# Swapping side chains on a minibinder for a phage tail assembly chaperone

The target is the phage tail assembly chaperone protein (TAC) from Kaistia soli.

Target sequence: MELSNLRVNLVNIEQGAWVNKIPGLGDMALKVRGFGNADYERVSSELVAALPLAARGDEKESNRIATTLLVETVLLDWSGLTADAKPVPFSKEKAFELLSDPAYRDLANGVSWAAQRVARIFDDSIEADAKN

Starting binder sequence: NEEEEEEIESIIEVYERMKRRLERNMRKFFERRIERARERGEEEEVEKTEKEKKSFLRFLKRMHLRLVRRARQ

Folding the sequences together gives this model.
């Protein structure tokens, strides 16, 4: 492992990178930050601590926090999404709408897949697919 | 102190719920891909996807433990 590759890996985790060939998403690409980036950990702590005790057992609240984390700290952009043959531009509002909807769970799963993959892209991600 | 410990435990329960949901969803995601690859006789893709599944689940466990440690200060 070249030392300079470690620096690029950290920059991409914290700043994000485009990921393509995401299972279930066809020719879409997602720009994502890595899971475990500094904002993810900080915002996760803040959102959970802000829940009143009575709400902490509520699955709807934990789902909302999980979605909020993806939108606010992980997902930065997308390409190749259309509705009625017109591009759907990225916005955090649209991302939250889609990631909150169980009918679009393939998108939420794709974001999570990409966010883990982006954290590993510069460790061996191109070669890992070839090494099997 | 007891009140602080109850607060911390309730926070950890939210993290556990979030981890469990993500784990369940991603297990189904990977298992579906493994099943499709097996049906096609693509043994290299099966092995690769099994390794991706294990790697993701190991990463999820590590990330969860970091959040738990942060909550315990």
């Amino acid at each position: 492992m070249e030392l300079s590759n470690l620096r690029v890996n950290l920059v991409n985790i914290e700043q994000g990178a485009w990921v393509n060939k995401i299972p279930g998403l066809g020719d879409m690409a997602l720009k994502v930050r890595g899971f475990g980036n500094a904002d993810y950990e900080r915002v996760s702590s803040e959102l959970v601590a802000a829940l009143p005790l009575a709400a902490r057992g509520d699955e709807k609240e934990s789902n909302r926090i999980a979605t909020t984390l993806l939108v606010e700290t992980v997902l930065l952009d997308w390409s190749g999404l259309t509705a009625d043959a017109k591009p759907v531009p990225f916005s955090k509002e649209k991302a939250f709408e889609l990631l909150s909807d169980p009918a679009y769970r393939d998108l939420a799963n794709g974001v999570s897949w990409a966010a883990q993959r982006v954290a590993r892209i510069f460790d061996d991600s191109i070669e890992a697919d070839a090494k099997n | 102190n007891e009140e602080e410990e109850e607060e911390i435990e309730s926070i950890i329960e939210v993290y556990e719920r979030m981890k469990r949901r993500l784990e369940r969803n991603m297990r189904k995601f990977f298992e579906r891909r493994i099943e499709r690859a097996r049906e096609r006789g693509e043994e290299e893709e099966v092995e690769k996807t099994e390794k991706e599944k294990k790697s993701f689940l190991r990463f999820l466990k590590r990330m969860h433990l970091r959040l738990v440690r942060r909550a315990r200060q």

All structures and binding outcomes described here are computed predictions, not measurements.

## Round 1: E7D/S55E

In the binder's first helix, Glu7 forms a salt bridge with target Arg56. In its second, Ser55 only grazes target Gln116 and Arg120. With both swaps, predicted affinity rises, and this design becomes the current lead.

Asp7 keeps the salt bridge and adds a backbone hydrogen bond with target Arg56, while Glu55 pairs with target Arg120. Acidic side chains plausibly suit these arginines, though either swap could account for the gain.

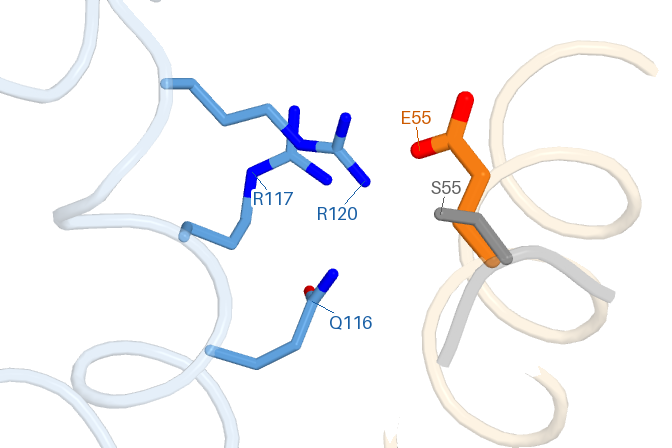
S55E beside target Gln116, Arg117 and Arg120, with the old side chain in gray, the new one in orange and target residues in blue. Throughout, dashed lines are the polar contacts of just the one model drawn; the text goes by what most predictions agree on, which may be fewer bonds.

## Round 2: F30M/R70L

Binder Phe30, in the first helix, rests against target Trp113, and Arg70, late in the second, lies against target Glu41. The variant is predicted to bind much more weakly and is set aside.

Met30 hardly reaches the tryptophan, while Leu70 still touches the glutamate but offers no complementary charge. Losing the contact between aromatic rings is a likely cost, although the swaps are not tested separately.

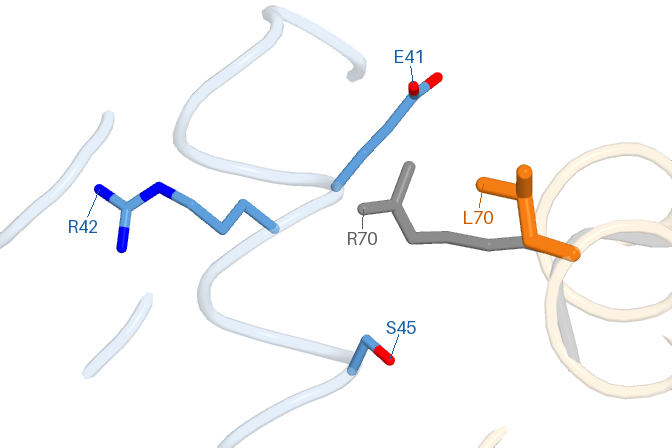
R70L with target Glu41, Arg42 and Ser45.

## Round 3: R32Q/F56H

Binder Arg32 sits near the like charge of target Arg105. Phe56, in the second helix, contacts target Phe35, Ser112 and Gln116. Predicted affinity falls, so the current lead stays.

Gln32 makes no lasting contact, and His56 retains only target Gln116. Removing a repulsion should help, which suggests that the cost lies in exchanging a hydrophobic ring for a smaller, polar one.

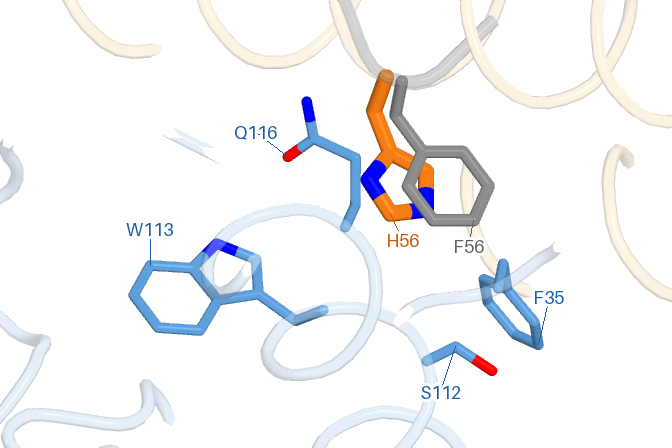
F56H with target Phe35, Ser112, Trp113 and Gln116.

## Round 4: M26D/R70H

Binder Met26, in the first helix, nestles against target Asn109, Ser112 and Trp113, while Arg70 touches target Glu41. The pair is predicted to destabilize the complex severely and is dropped.

Asp26 hydrogen-bonds to target Ser112 but gives up the methionine's packing, and His70 merely brushes target Ser45. One hydrogen bond probably cannot repay the cost of putting a short, charged group where a nonpolar chain fitted.

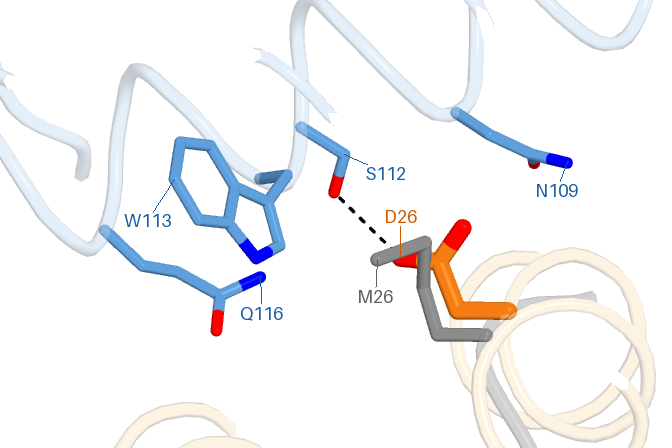
M26D with target Asn109, Ser112, Trp113 and Gln116.

## Round 5: I11Q/E52Q

Binder Ile11 contacts target Val48, Ala49 and Arg56. In the second helix, Glu52 hydrogen-bonds to target Trp113 and leans on target Arg117. This design is predicted to bind more tightly and becomes the current lead, carrying E7D/S55E/I11Q/E52Q.

Gln11 stays against target Val48 and Ala49. Gln52 preserves its predecessor's contacts and also packs against the tryptophan. That closer fit may help, but these modest changes do not clearly explain the gain.

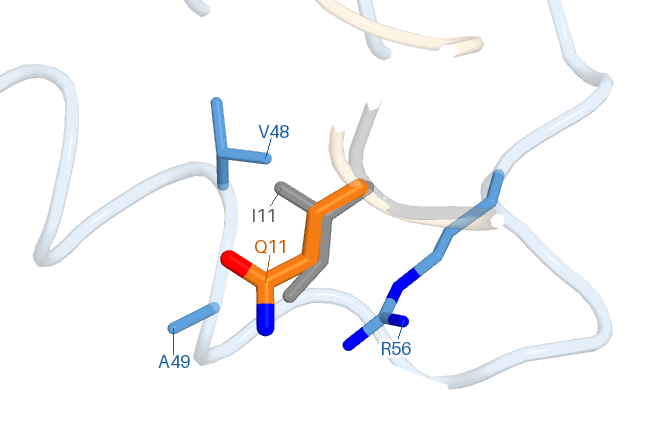
I11Q with target Val48, Ala49 and Arg56.

## Round 6: F29S/M63L

Binder Phe29 touches target Pro23, Asn109 and Trp113, and Met63, in the second helix, covers target Phe35, Gly36 and Tyr40. The swaps are predicted to be tolerated, but without a gain they are not kept.

Ser29 has only a glancing contact with target Asn109, so the ring at 29 seems dispensable. Leu63 still meets both aromatic residues, probably doing most of the methionine's job.

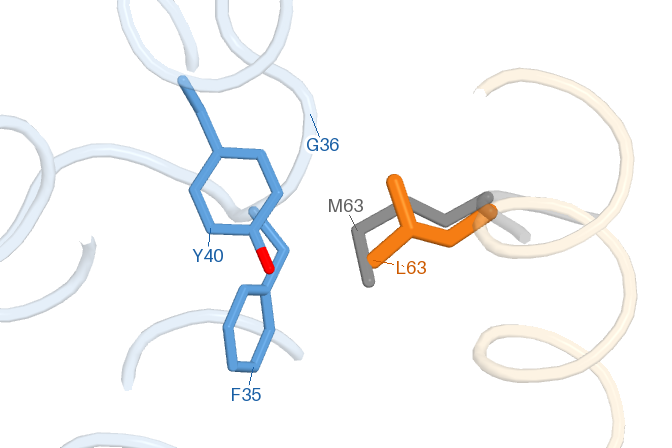
M63L with target Phe35, Gly36 and Tyr40.

## Round 7: M26I/F29N

Binder Met26 and Phe29 both contact target Asn109 and Trp113, with Met26 also reaching target Ser112 and Phe29 target Pro23. Predicted affinity falls steeply, and the current lead stands.

Ile26 loses steady contact with the target, and Asn29 just skims target Asn109. Since serine was tolerated at 29, suspicion falls on position 26. Isoleucine is hydrophobic, but its short, branched shape may lack the methionine's reach.

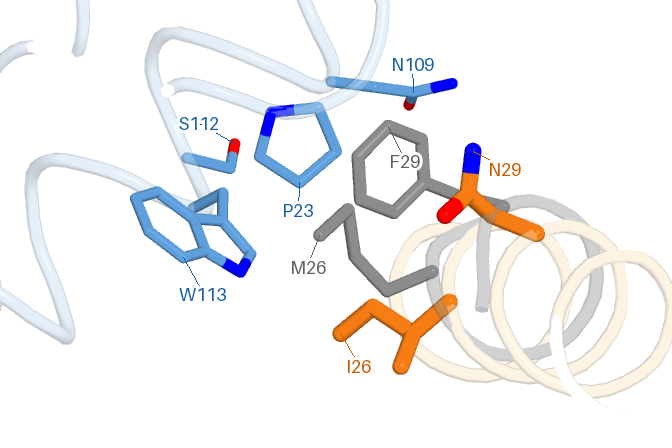
M26I and F29N with target Pro23, Asn109, Ser112 and Trp113.

## Round 8: N25T/F56R

Binder Asn25 makes only faint contact with target Asn109, while Phe56 sits against target Phe35, Ser112 and Gln116. The combination is predicted to be highly damaging and is discarded.

Thr25 now rests on target Asn109, but binder Met26 loses that contact. Arg56 of the binder touches target Trp113 and hydrogen-bonds to target Gln116, yet leaves target Phe35 and Ser112, as histidine did. This repeated pattern suggests a site that prefers a nonpolar ring, though N25T may share the blame.

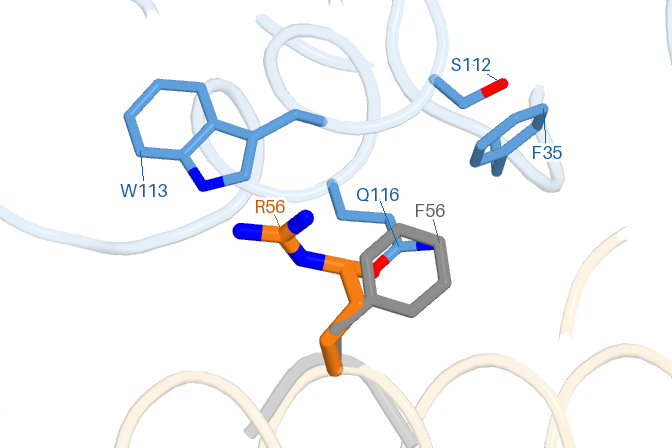
F56R with target Phe35, Ser112, Trp113 and Gln116.

## Round 9: R21L/L67K

Binder Arg21 hydrogen-bonds to target Asn63, and Leu67, in the second helix, lies against target Glu41. Predicted affinity is essentially unchanged, so neither swap is adopted.

Leu21 spreads across target Glu59, Ser62 and Asn63, perhaps making up in packing for the lost hydrogen bond. Lys67 forms no salt bridge with target Glu41, and binder Arg66 loses its own. Placing a positive charge near an acid does not guarantee a pairing.

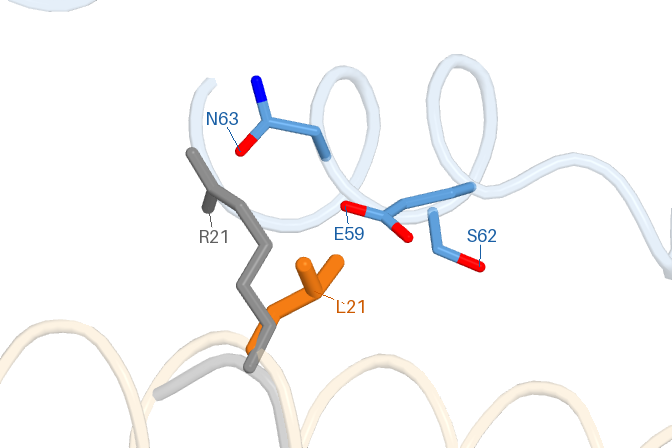
R21L with target Glu59, Ser62 and Asn63.

## Round 10: D7W/V14P

Binder Asp7 holds target Arg56 through a salt bridge and a backbone hydrogen bond, and Val14 fits against target Val48, Leu51 and Arg56. The variant is predicted to bind more weakly and is not retained.

Trp7 finds no stable partner. Pro14 keeps the valine's neighbors, but binder Ser10 and Gln11 lose their contacts. Proline lacks the backbone NH a helix needs, so local distortion may compound the loss of the polar grip on the arginine.

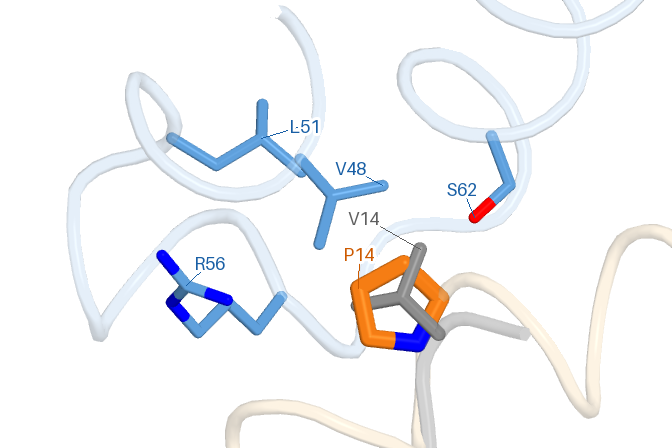
V14P with target Val48, Leu51, Arg56 and Ser62.

## Round 11: V14M/R33N

Binder Val14 occupies the site formed by target Val48, Leu51 and Arg56, while Arg33 touches target Pro23. These swaps are predicted to destabilize the complex, leaving the current lead in place.

Met14 keeps target Val48 and Leu51 but trades the arginine for target Glu61 and Ser62, and binder Met18 loses target Ala66. Asn33 scarcely meets the proline. Position 14 may need a compact side chain that also suits a helix, although R33N could contribute.

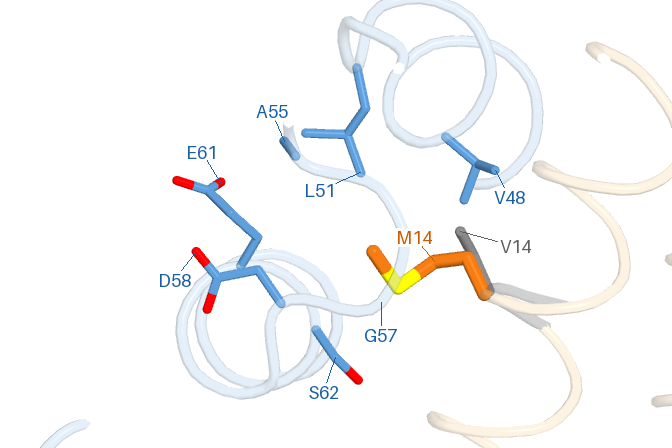
V14M with target Val48, Leu51, Ala55, Gly57, Asp58, Glu61 and Ser62.

## Round 12: E13K/F29N

Binder Glu13 has no consistent contact with the target, whereas Phe29 meets target Pro23, Asn109 and Trp113. The design is predicted to bind about as tightly as the current lead and does not replace it.

Lys13 also stays clear of the target, and Asn29 again only skims target Asn109. This comes close to testing F29N alone, and so points to M26I as the main cause of the drop in round 7.

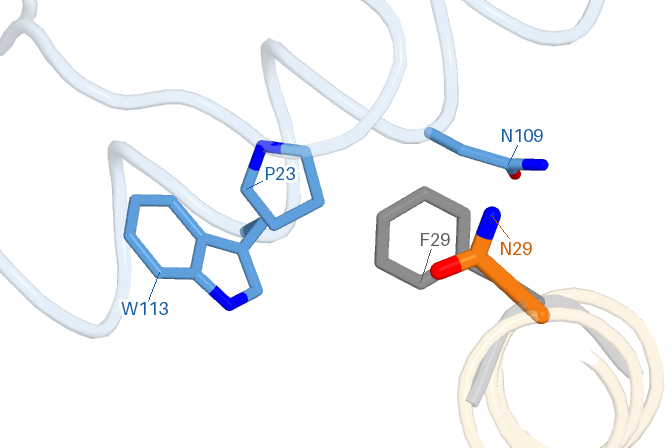
F29N with target Pro23, Asn109 and Trp113.

## Round 13: D7N/R70Q

Binder Asp7 pairs with target Arg56, and Arg70 lies against target Glu41. Removing both charges is predicted to be tolerated, and the current lead is kept.

Asn7 retains the backbone hydrogen bond and replaces the salt bridge with a hydrogen bond, so polar bonding may matter more here than charge. Gln70 largely withdraws from the glutamate at no evident cost. That makes F30M and M26D the likelier causes of the losses in rounds 2 and 4.

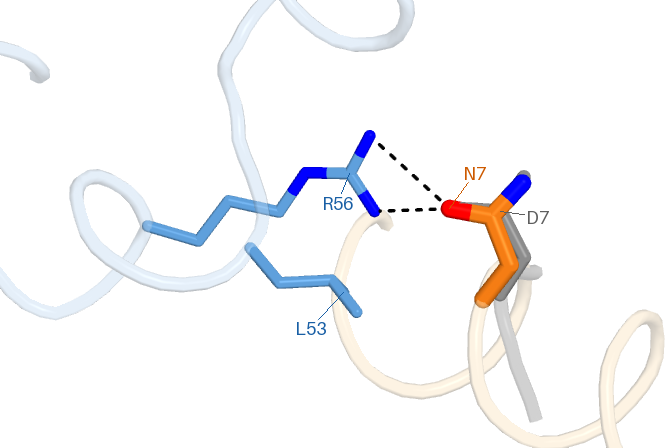
D7N with target Leu53 and Arg56.

## Round 14: E55K/M63V

In the current lead, binder Glu55 forms salt bridges with target Arg117 and Arg120, and Met63 covers target Phe35, Gly36 and Tyr40. Predicted affinity falls, and the pair is set aside.

Lys55 loses the salt bridges, and nearby binder Gln52 loses its hydrogen bond to target Trp113 and its contact with target Arg117. Val63 keeps the methionine's partners. Reversing the charge beside the arginines is the likelier cause, though valine's poorer helix propensity may add to it.

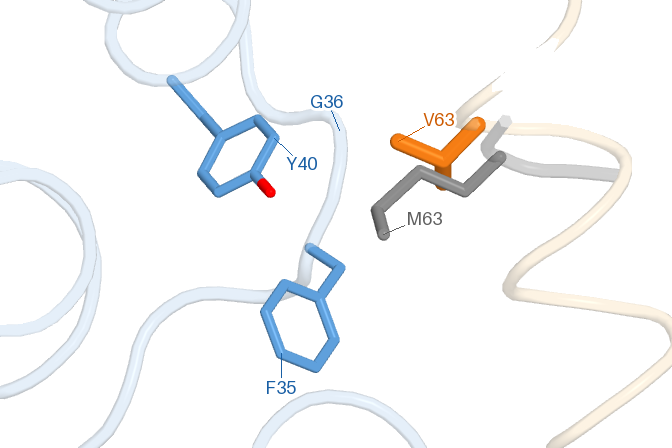
M63V with target Phe35, Gly36 and Tyr40.

## Round 15: R33E/R66Q

Binder Arg33 touches target Pro23. Arg66, in the second helix, forms a salt bridge with target Glu41 and a hydrogen bond to the backbone of target Gly36. Predicted affinity holds about level, so the swaps are not carried forward.

Glu33 still meets the proline, suggesting that the sign of its charge matters little. Gln66 loses both polar bonds, while binder Arg32 gains a salt bridge with target Asp106. Either those bonds contribute little or the new pairing offsets them.

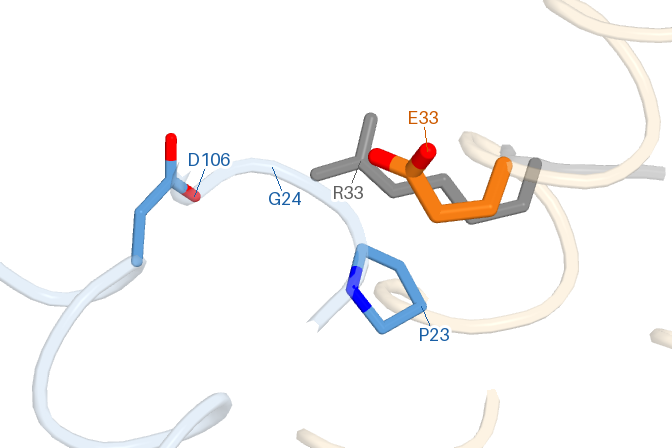
R33E with target Pro23, Gly24 and Asp106.

## Round 16: Y15H/F59A

Binder Tyr15 rests on target Val48, and Phe59, in the second helix, contacts target Phe35 and Gln116. The swaps are predicted to leave the complex about as stable as before, and the current lead remains.

His15 keeps target Val48 and adds target Ser44, while Ala59 only brushes target Gln116. The contacts do not readily explain why losing a whole ring costs so little, though binder Leu22, Phe56 and Met63 may cover target Phe35 well enough.

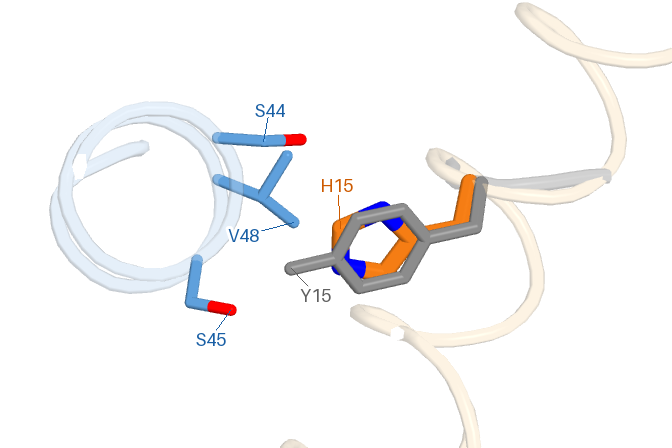
Y15H with target Ser44, Ser45 and Val48.

## The best design

The best design overall comes from round 5. It carries E7D/I11Q/E52Q/S55E and is predicted to bind more tightly than the start, with a confidently modelled interface.

Final binder sequence: NEEEEEDIESQIEVYERMKRRLERNMRKFFERRIERARERGEEEEVEKTEKQKKEFLRFLKRMHLRLVRRARQ

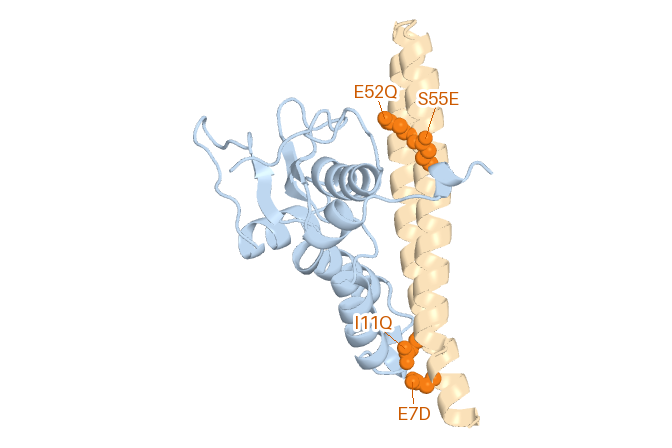
The whole final complex, with the target in pale blue, the binder in pale orange and side chains that differ from the start as orange spheres.

## What this target wants from a binder

The predictions favor nonpolar side chains of the right shape around target Phe35, Ser112 and Trp113: a long, flexible methionine at binder position 26 and phenylalanines at 30 and 56. The evidence is clearest for Met26, while the rest comes from paired swaps. They also favor compact Val14 against target Val48 and Leu51, and methionine or leucine at 63 against target Phe35 and Tyr40.

Near the target's arginines, the predictions favor polar partners: aspartate or asparagine at binder position 7 for Arg56, and glutamate at 55 for Arg117 and Arg120. Glutamines at 11 and 52 are favored as a pair. Binder positions 13, 15, 21, 29, 33, 59, 66, 67 and 70 each accept at least one swap with little predicted change.

The predictions argue against short or branched residues at 26, loss of the ring at 30, polar or charged residues at 56, a positive charge at 55, tryptophan at 7, and proline or a long side chain at 14.